# Changing a minibinder against a DUF3168 domain-containing protein

The surface covered by the binder was a stretch of β-strands, flanked by a glycine-rich loop and a helix, with nonpolar side chains lying among charged ones. It belonged to a DUF3168 domain-containing protein from Hyphomicrobiales, which the 78-residue minibinder met mainly through its first two helices.

Target sequence: MSHDAGSQLLAALRARLVADAALEALLGGPGRIHDGPPRDAALPYLAIDTVAGRPIGGVGLDLVEHEIVVSAWSRAGGKREALALADRVDLSLAETPPAPAGHRLVSLRLDRRDARLARDRVTAIATLTFRAVTEAP

Starting binder sequence: SRQARLNAQARRELTRLAVKLVRKLRARGAGPEEADRALQAYIRKIAPYLNLDLKSEADFERNFRIVYREAKRRLAKD

The predicted pose of the binder on its target:
């Protein structure tokens, strides 16, 4: 159940972000949101990664805590585009929370936001770390 | 504010989960005292995962009291 919860949460999170027209406009078109780091992907892009869920529920309650990392990658110069993408991701998920199939999303919160330039001093990376709790029926 | 909205949502979800727990315990034969102890313990256990274990002890006690009172109200309708 907990491994299924993580898979469904990832799928729902991706589906939410793919459906966000403002985010797609900032990304410059479809096909810019990836599961994990892509190889040779067009910039800008988003990459989504999850950490294995941790059961936290009591007797007869199937609650799982998840960590989700979303990174925005940009080469537009400086950090502004990556941060704009990250801000839109955070707002999008707050406006319309993901709906994982067969599970209830109990909470989704932003735990951390940061940005940096890569070693090439041209690629900017903004990273959001979310914490989520899901409940299985 | 956004944080206030998130806190209210977290309290509502914790209330629902706590009520669900107590109903399961009652179905397994738990008496009133056992159920009440379990209710309070569960709220304390889960609140941090929903970001209701906030910056001060006063904030935690306020959130706990809100959730506990609402859970008791809903359970009294059973």

Nothing was measured in the lab: all structures were computed, and each effect was judged from the predicted interface. Every mutant was compared with the parent sequence, meaning the best binder up to that point.

## 1. Glu13→Phe/Tyr42→Arg

Our model estimated that Glu13→Phe/Tyr42→Arg greatly diminished binding. In helix 1, Phe13 packed against target Leu63, Val106 and Glu135 but could not keep the glutamate's salt bridge to target Arg104. In helix 2, Arg42 retained the contact with target Leu61 and added a hydrogen bond to the target's Gly57 backbone. The lost charge pairing may have outweighed these gains, though neither change was isolated.

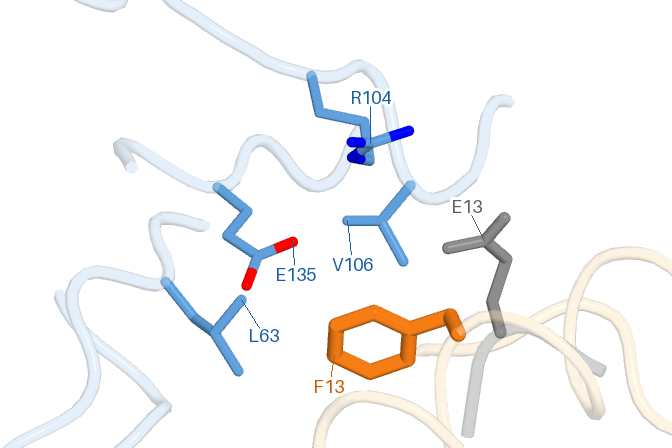
Glu13→Phe near target Leu63, Arg104, Val106 and Glu135, with the old side chain gray, the new one orange and target residues blue. Throughout, dashed lines are the polar contacts of just the one model drawn; the text follows the consensus of the predictions, so the two can differ.

## 2. Leu21→Arg/Tyr49→His

For Leu21→Arg/Tyr49→His, the predicted effect on binding was favorable. In helix 1, Leu21 had packed on target Val59 and Leu61; arginine kept the Leu61 contact and hydrogen-bonded to the Val59 backbone. In helix 2, His49 gave up the tyrosine's hydrogen bonds to target Arg54 and Arg109, stayed against Ile56 and formed one to Glu65. Binder Tyr42 also gained a hydrogen bond to the target's Gly57 backbone. Better-matched polar groups may explain the improvement, and both changes entered the parent sequence.

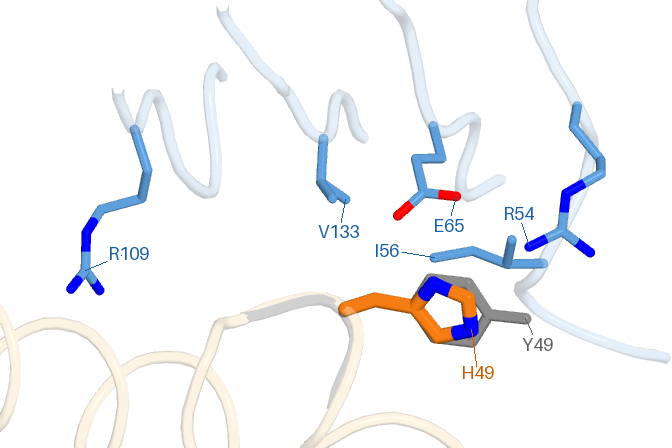
Tyr49→His with target Arg54, Ile56, Glu65, Arg109 and Val133.

## 3. Lys24→Arg/His49→Arg

After Lys24→Arg/His49→Arg, the modelled interface was plausibly less stable. Arg24, in helix 1, added a hydrogen bond to the backbone of target Gly60, which lysine had only packed against. Arg49 turned the histidine's hydrogen bond with target Glu65 into a salt bridge, but brought positive charge close to target Arg54. That repulsion may have cost more than the new bonds provided.

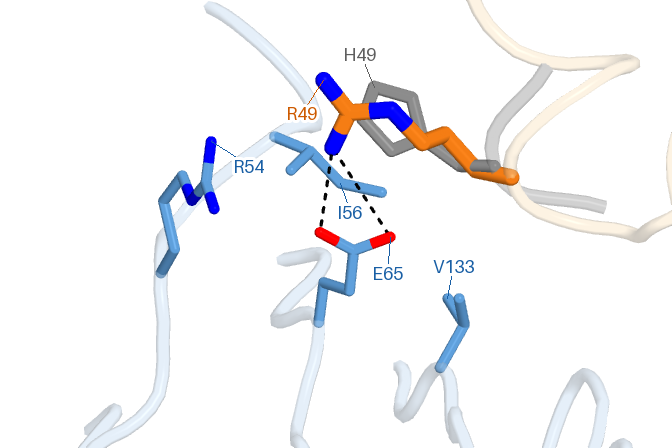
His49→Arg with target Arg54, Ile56, Glu65 and Val133.

## 4. Gln3→Phe/Lys24→His

With Gln3→Phe/Lys24→His, predicted binding held steady. Position 3, early in helix 1, made no lasting target contact with either side chain. His24 lay against target Gly60 as lysine had, suggesting that this contact did not require a long, charged residue. The parent sequence was kept.

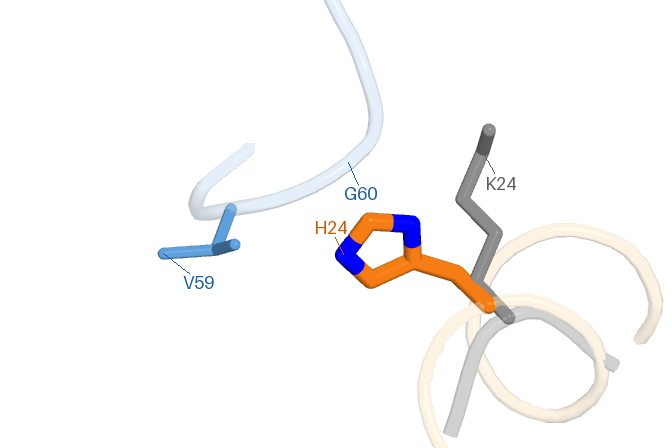
Lys24→His beside target Val59 and Gly60.

## 5. Glu13→Leu/Leu50→Ile

Glu13→Leu/Leu50→Ile was estimated to weaken binding sharply. The mutant could not be placed reliably on the target, so its contacts were unknown. In the parent sequence, Glu13 paired with target Arg104, while Leu50, in helix 2, packed on target Val133. Removing the charge or moving the side chain's branch point closer to the backbone could each have hurt.

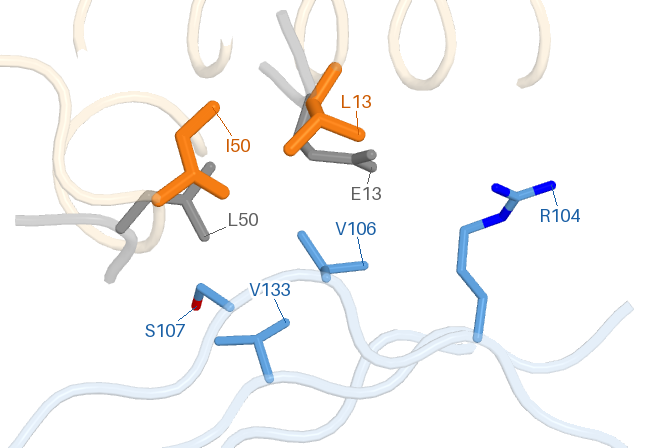
Glu13→Leu/Leu50→Ile with target Arg104, Val106, Ser107 and Val133.

## 6. Glu13→Asp/Leu17→Ile

The computed verdict on Glu13→Asp/Leu17→Ile was unfavorable. Asp13 still touched target Val106 but lost the salt bridge to Arg104, probably because aspartate is a carbon shorter. A turn along helix 1, Ile17 kept the leucine's contact with target Leu63 but not Leu61, which binder Tyr42 also released. Conservative changes can preserve chemistry yet lose reach.

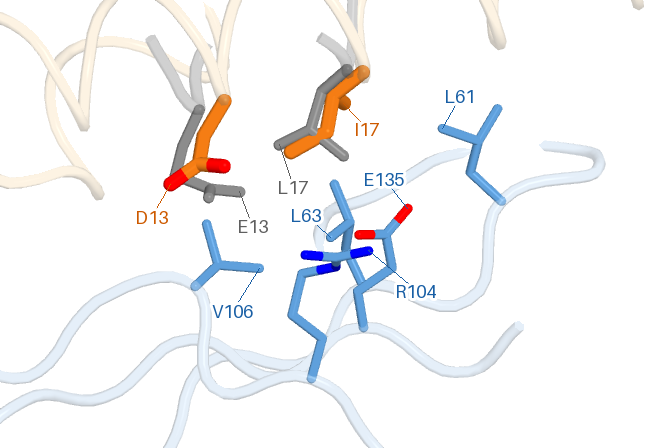
Glu13→Asp/Leu17→Ile with target Leu61, Leu63, Arg104, Val106 and Glu135.

## 7. Asn7→Asp/Asn51→Phe

Asn7→Asp/Asn51→Phe left the predicted interface plausibly more stable. Asn7, in helix 1, had lacked a steady partner, whereas the negatively charged aspartate formed a salt bridge with target Arg109. In the loop after helix 2, Phe51 only grazed Arg109, which Asn51 had packed against. Binder Leu6 gained a backbone hydrogen bond to that arginine, and binder Leu52 settled against target Arg109 and Arg131. This fuller engagement probably helped, and both changes joined the parent sequence.

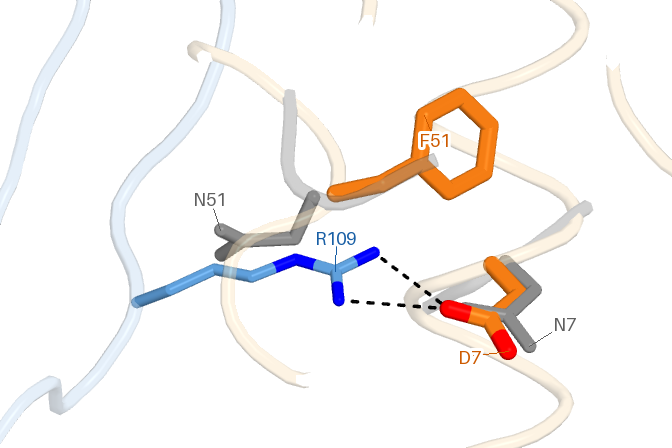
Asn7→Asp/Asn51→Phe around target Arg109.

## 8. Arg2→His/Leu50→Trp

Under Arg2→His/Leu50→Trp, modelled binding deteriorated severely. No dependable bound arrangement emerged, so any explanation rested on the parent sequence. There, Arg2 at the start of helix 1 formed a salt bridge with target Asp90, which a shorter, mostly neutral histidine would struggle to keep. Tryptophan may also have been too bulky for Leu50's place against target Val106 and Val133.

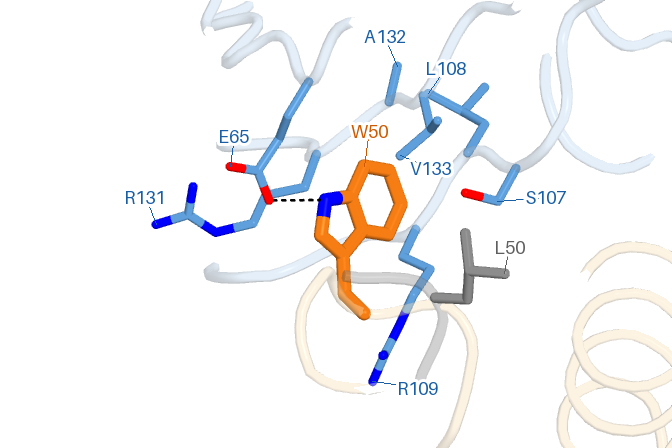
Leu50→Trp with target Glu65, Ser107, Leu108, Arg109, Arg131, Ala132 and Val133.

## 9. Leu6→Glu/Asn63→Pro

Our model estimated that Leu6→Glu/Asn63→Pro left binding about the same. Glu6 replaced the leucine's backbone hydrogen bond to target Arg109 with a salt bridge, perhaps adding little because binder Asp7 already paired with that arginine. Binder position 63, in helix 3, had no steady target contact before or after. Neither change was retained.

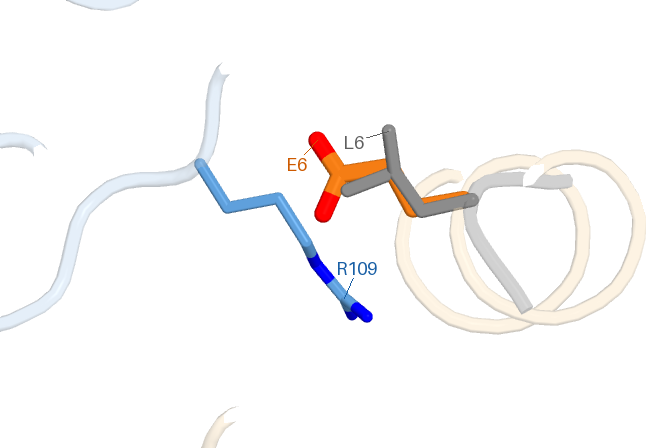
Leu6→Glu beside target Arg109.

## 10. Leu6→Glu/Lys24→Ala

For Leu6→Glu/Lys24→Ala, the binding prediction was unfavorable. Glu6 again formed a salt bridge with target Arg109. The small Ala24 no longer reached target Gly60, and binder Tyr42 stopped packing on target Gly57. Since Glu6 had been tolerated in the previous mutant, a looser hold on the glycine-rich loop was the likelier cause.

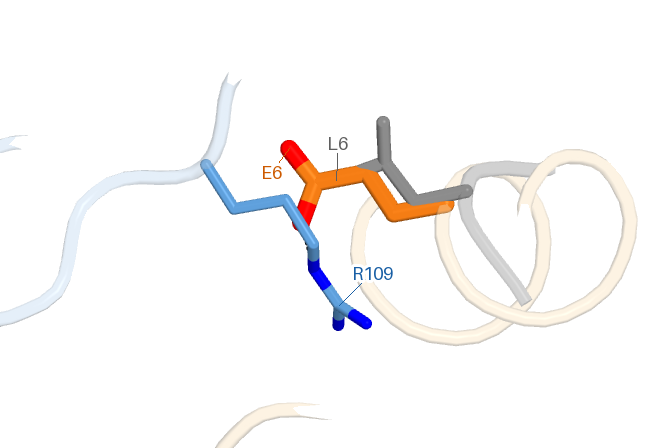
Leu6→Glu with target Arg109.

## 11. Ala10→Leu/Tyr42→Pro

With Ala10→Leu/Tyr42→Pro, the computed interface was plausibly far less stable. Leu10, in helix 1, merely brushed the target, much as alanine had. Pro42 lost the tyrosine's hydrogen bond to target Gly57 and its packing on Gly57 and Leu61; lacking an amide hydrogen, proline may also have distorted helix 2. Some contacts appeared elsewhere, but binder Leu6 and Asp7 lost their bonds to target Arg109, suggesting a wider disturbance.

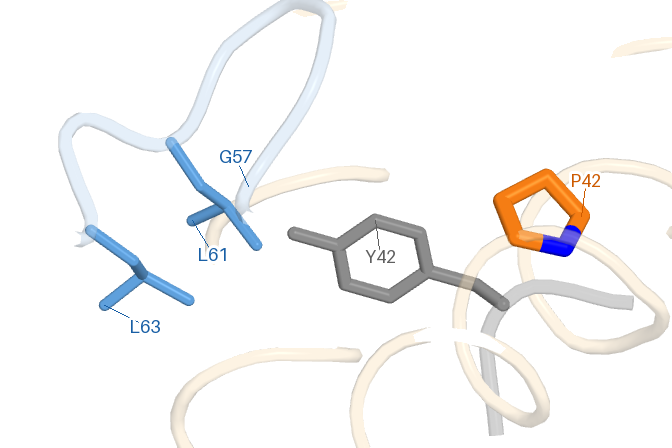
Tyr42→Pro with target Gly57, Leu61 and Leu63.

## 12. Leu6→Arg/Leu50→Ile

Leu6→Arg/Leu50→Ile reduced predicted binding. Arg6 lost the leucine's hydrogen bond to target Arg109, possibly through repulsion between like charges. Ile50 kept target Val106 but lost Val133 and its backbone hydrogen bond to Arg109, suggesting that shape mattered here as well as hydrophobicity. The salt bridge from binder Arg2 to target Asp90 also disappeared.

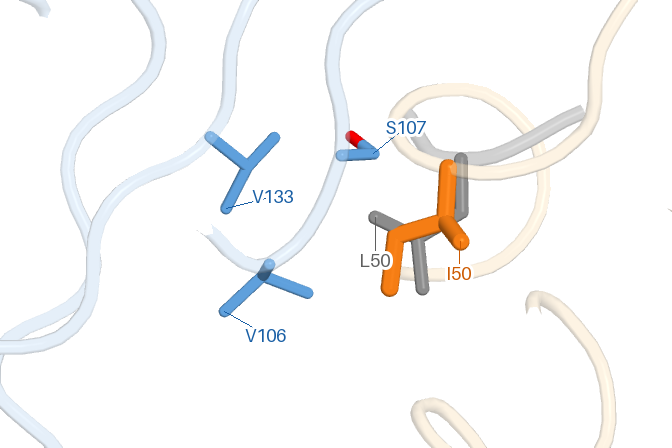
Leu50→Ile with target Val106, Ser107 and Val133.

## 13. Asp7→Asn/His49→Tyr

By our model's estimate, Asp7→Asn/His49→Tyr diminished binding. Both positions returned to their starting residues. Neutral Asn7 lost the salt bridge to target Arg109. Tyr49 still packed on target Ile56 and Glu65, but exchanged the hydrogen bond to Glu65 for a backbone one to Arg109. This supported the value of Asp7 and His49 together without separating their contributions.

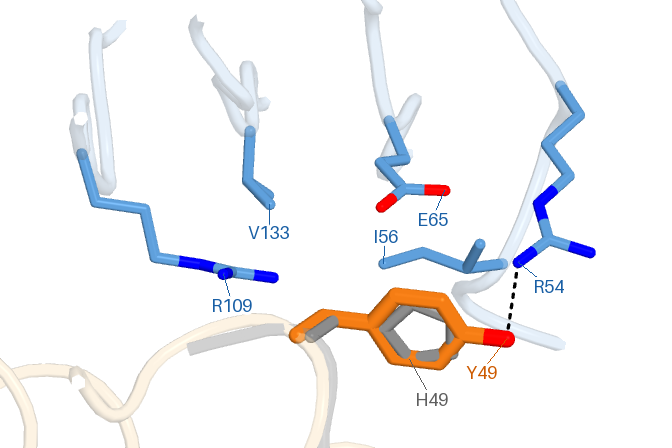
His49→Tyr with target Arg54, Ile56, Glu65, Arg109 and Val133.

## 14. Leu6→Met/Leu50→Gln

The modelled verdict on Leu6→Met/Leu50→Gln was strongly unfavorable. Met6 packed on target Arg109 in place of the earlier hydrogen bond. Gln50 kept its backbone bond to Arg109 but lost the leucine's packing on target Val106 and Val133, and binder Arg21 left target Leu61. A polar amide was probably a poor match for those nonpolar valines.

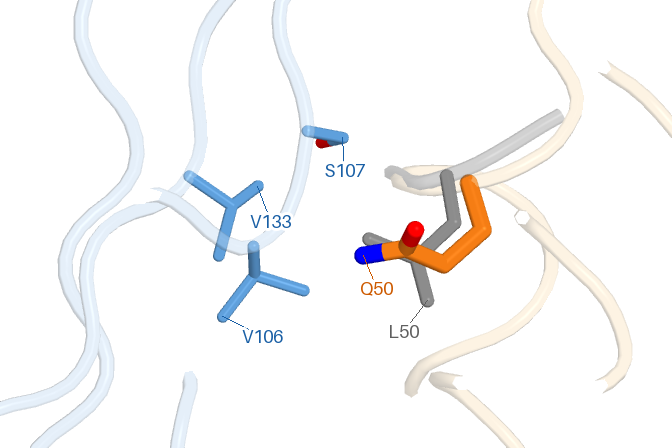
Leu50→Gln with target Val106, Ser107 and Val133.

## 15. Leu6→Lys/His49→Asn

Following Leu6→Lys/His49→Asn, the predicted interface was plausibly less stable. Asn49 preserved the hydrogen bond to target Glu65 and added a backbone one to Arg109, though it no longer packed on Glu65. Lys6 made no steady target contact, and binder Asp7 lost its salt bridge to target Arg109. As with Arg6, positive charge may have disrupted this site.

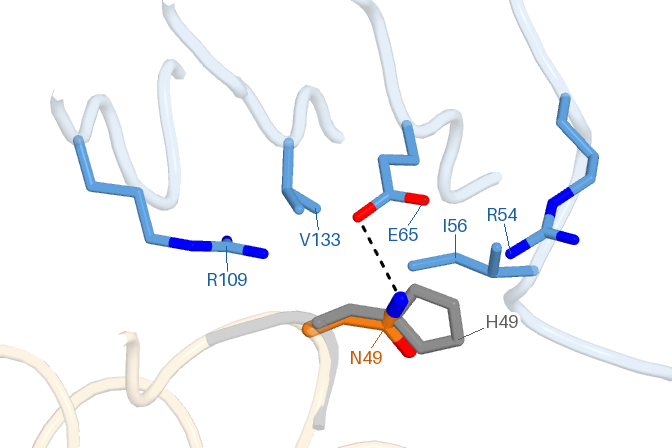
His49→Asn with target Arg54, Ile56, Glu65, Arg109 and Val133.

## 16. Leu17→Val/Arg21→Met

With Leu17→Val/Arg21→Met, computed binding stayed about level. Val17 kept target Leu63 but lost Leu61. Met21 traded the arginine's hydrogen bond to the target's Val59 backbone for packing on Val59, while still touching Leu61. Either both changes were tolerated or one offset the other, and the parent sequence was kept.

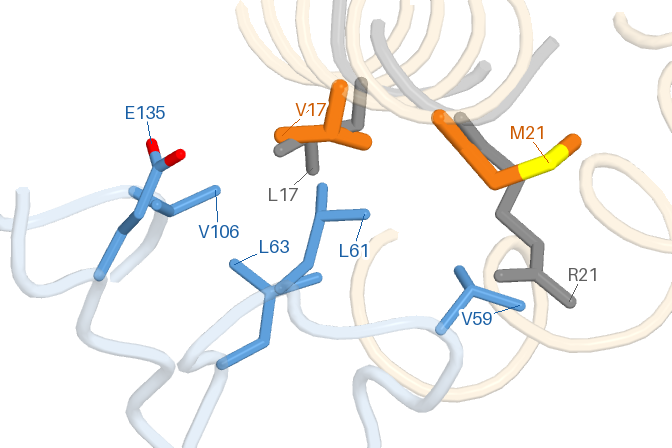
Leu17→Val/Arg21→Met with target Val59, Leu61, Leu63, Val106 and Glu135.

## What this target wants from a binder

The best design was mutant 7, carrying Asn7→Asp/Leu21→Arg/Tyr49→His/Asn51→Phe. Its interface was modelled confidently, and its predicted binding was far better than the starting binder's.

Final binder sequence: SRQARLDAQARRELTRLAVKRVRKLRARGAGPEEADRALQAYIRKIAPHLFLDLKSEADFERNFRIVYREAKRRLAKD

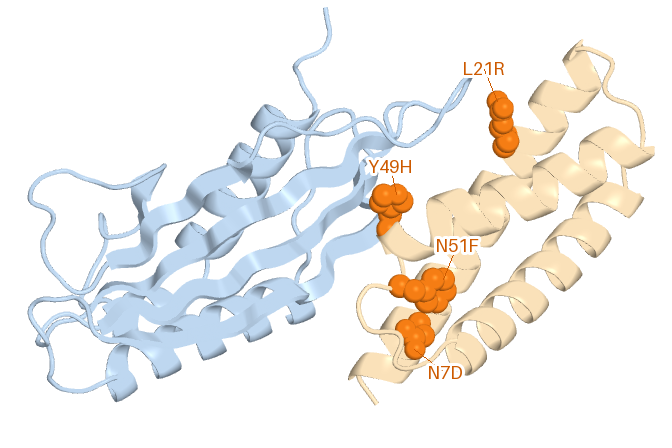
The final complex, with the target pale blue, the binder pale orange and side chains differing from the start as orange spheres.

Although changes always came in pairs, the predictions favored a consistent picture. Target arginines suited acidic partners with enough reach: binder Glu13 for Arg104, and Asp7, alongside Asp53, for Arg109. On the target's acidic side, Asp90 paired with binder Arg2, and Glu135 with binder Arg16 and Lys20, the latter pair untested.

On the strands, the predictions favored nonpolar Leu50 against target Val106 and Val133, and hydrogen-bonding His49 against target Ile56 and Glu65. At the glycine-rich loop, they favored Tyr42 and a residue at binder position 24 large enough to reach target Gly60. Binder positions 17 and 21 appeared more flexible, provided they still covered target Leu63 and Leu61.

The mutants predicted to bind less well suggested avoiding positive charge at binder positions 6 and 49, shortening or neutralizing Glu13, proline at 42, and polar, oversized or β-branched side chains at 50.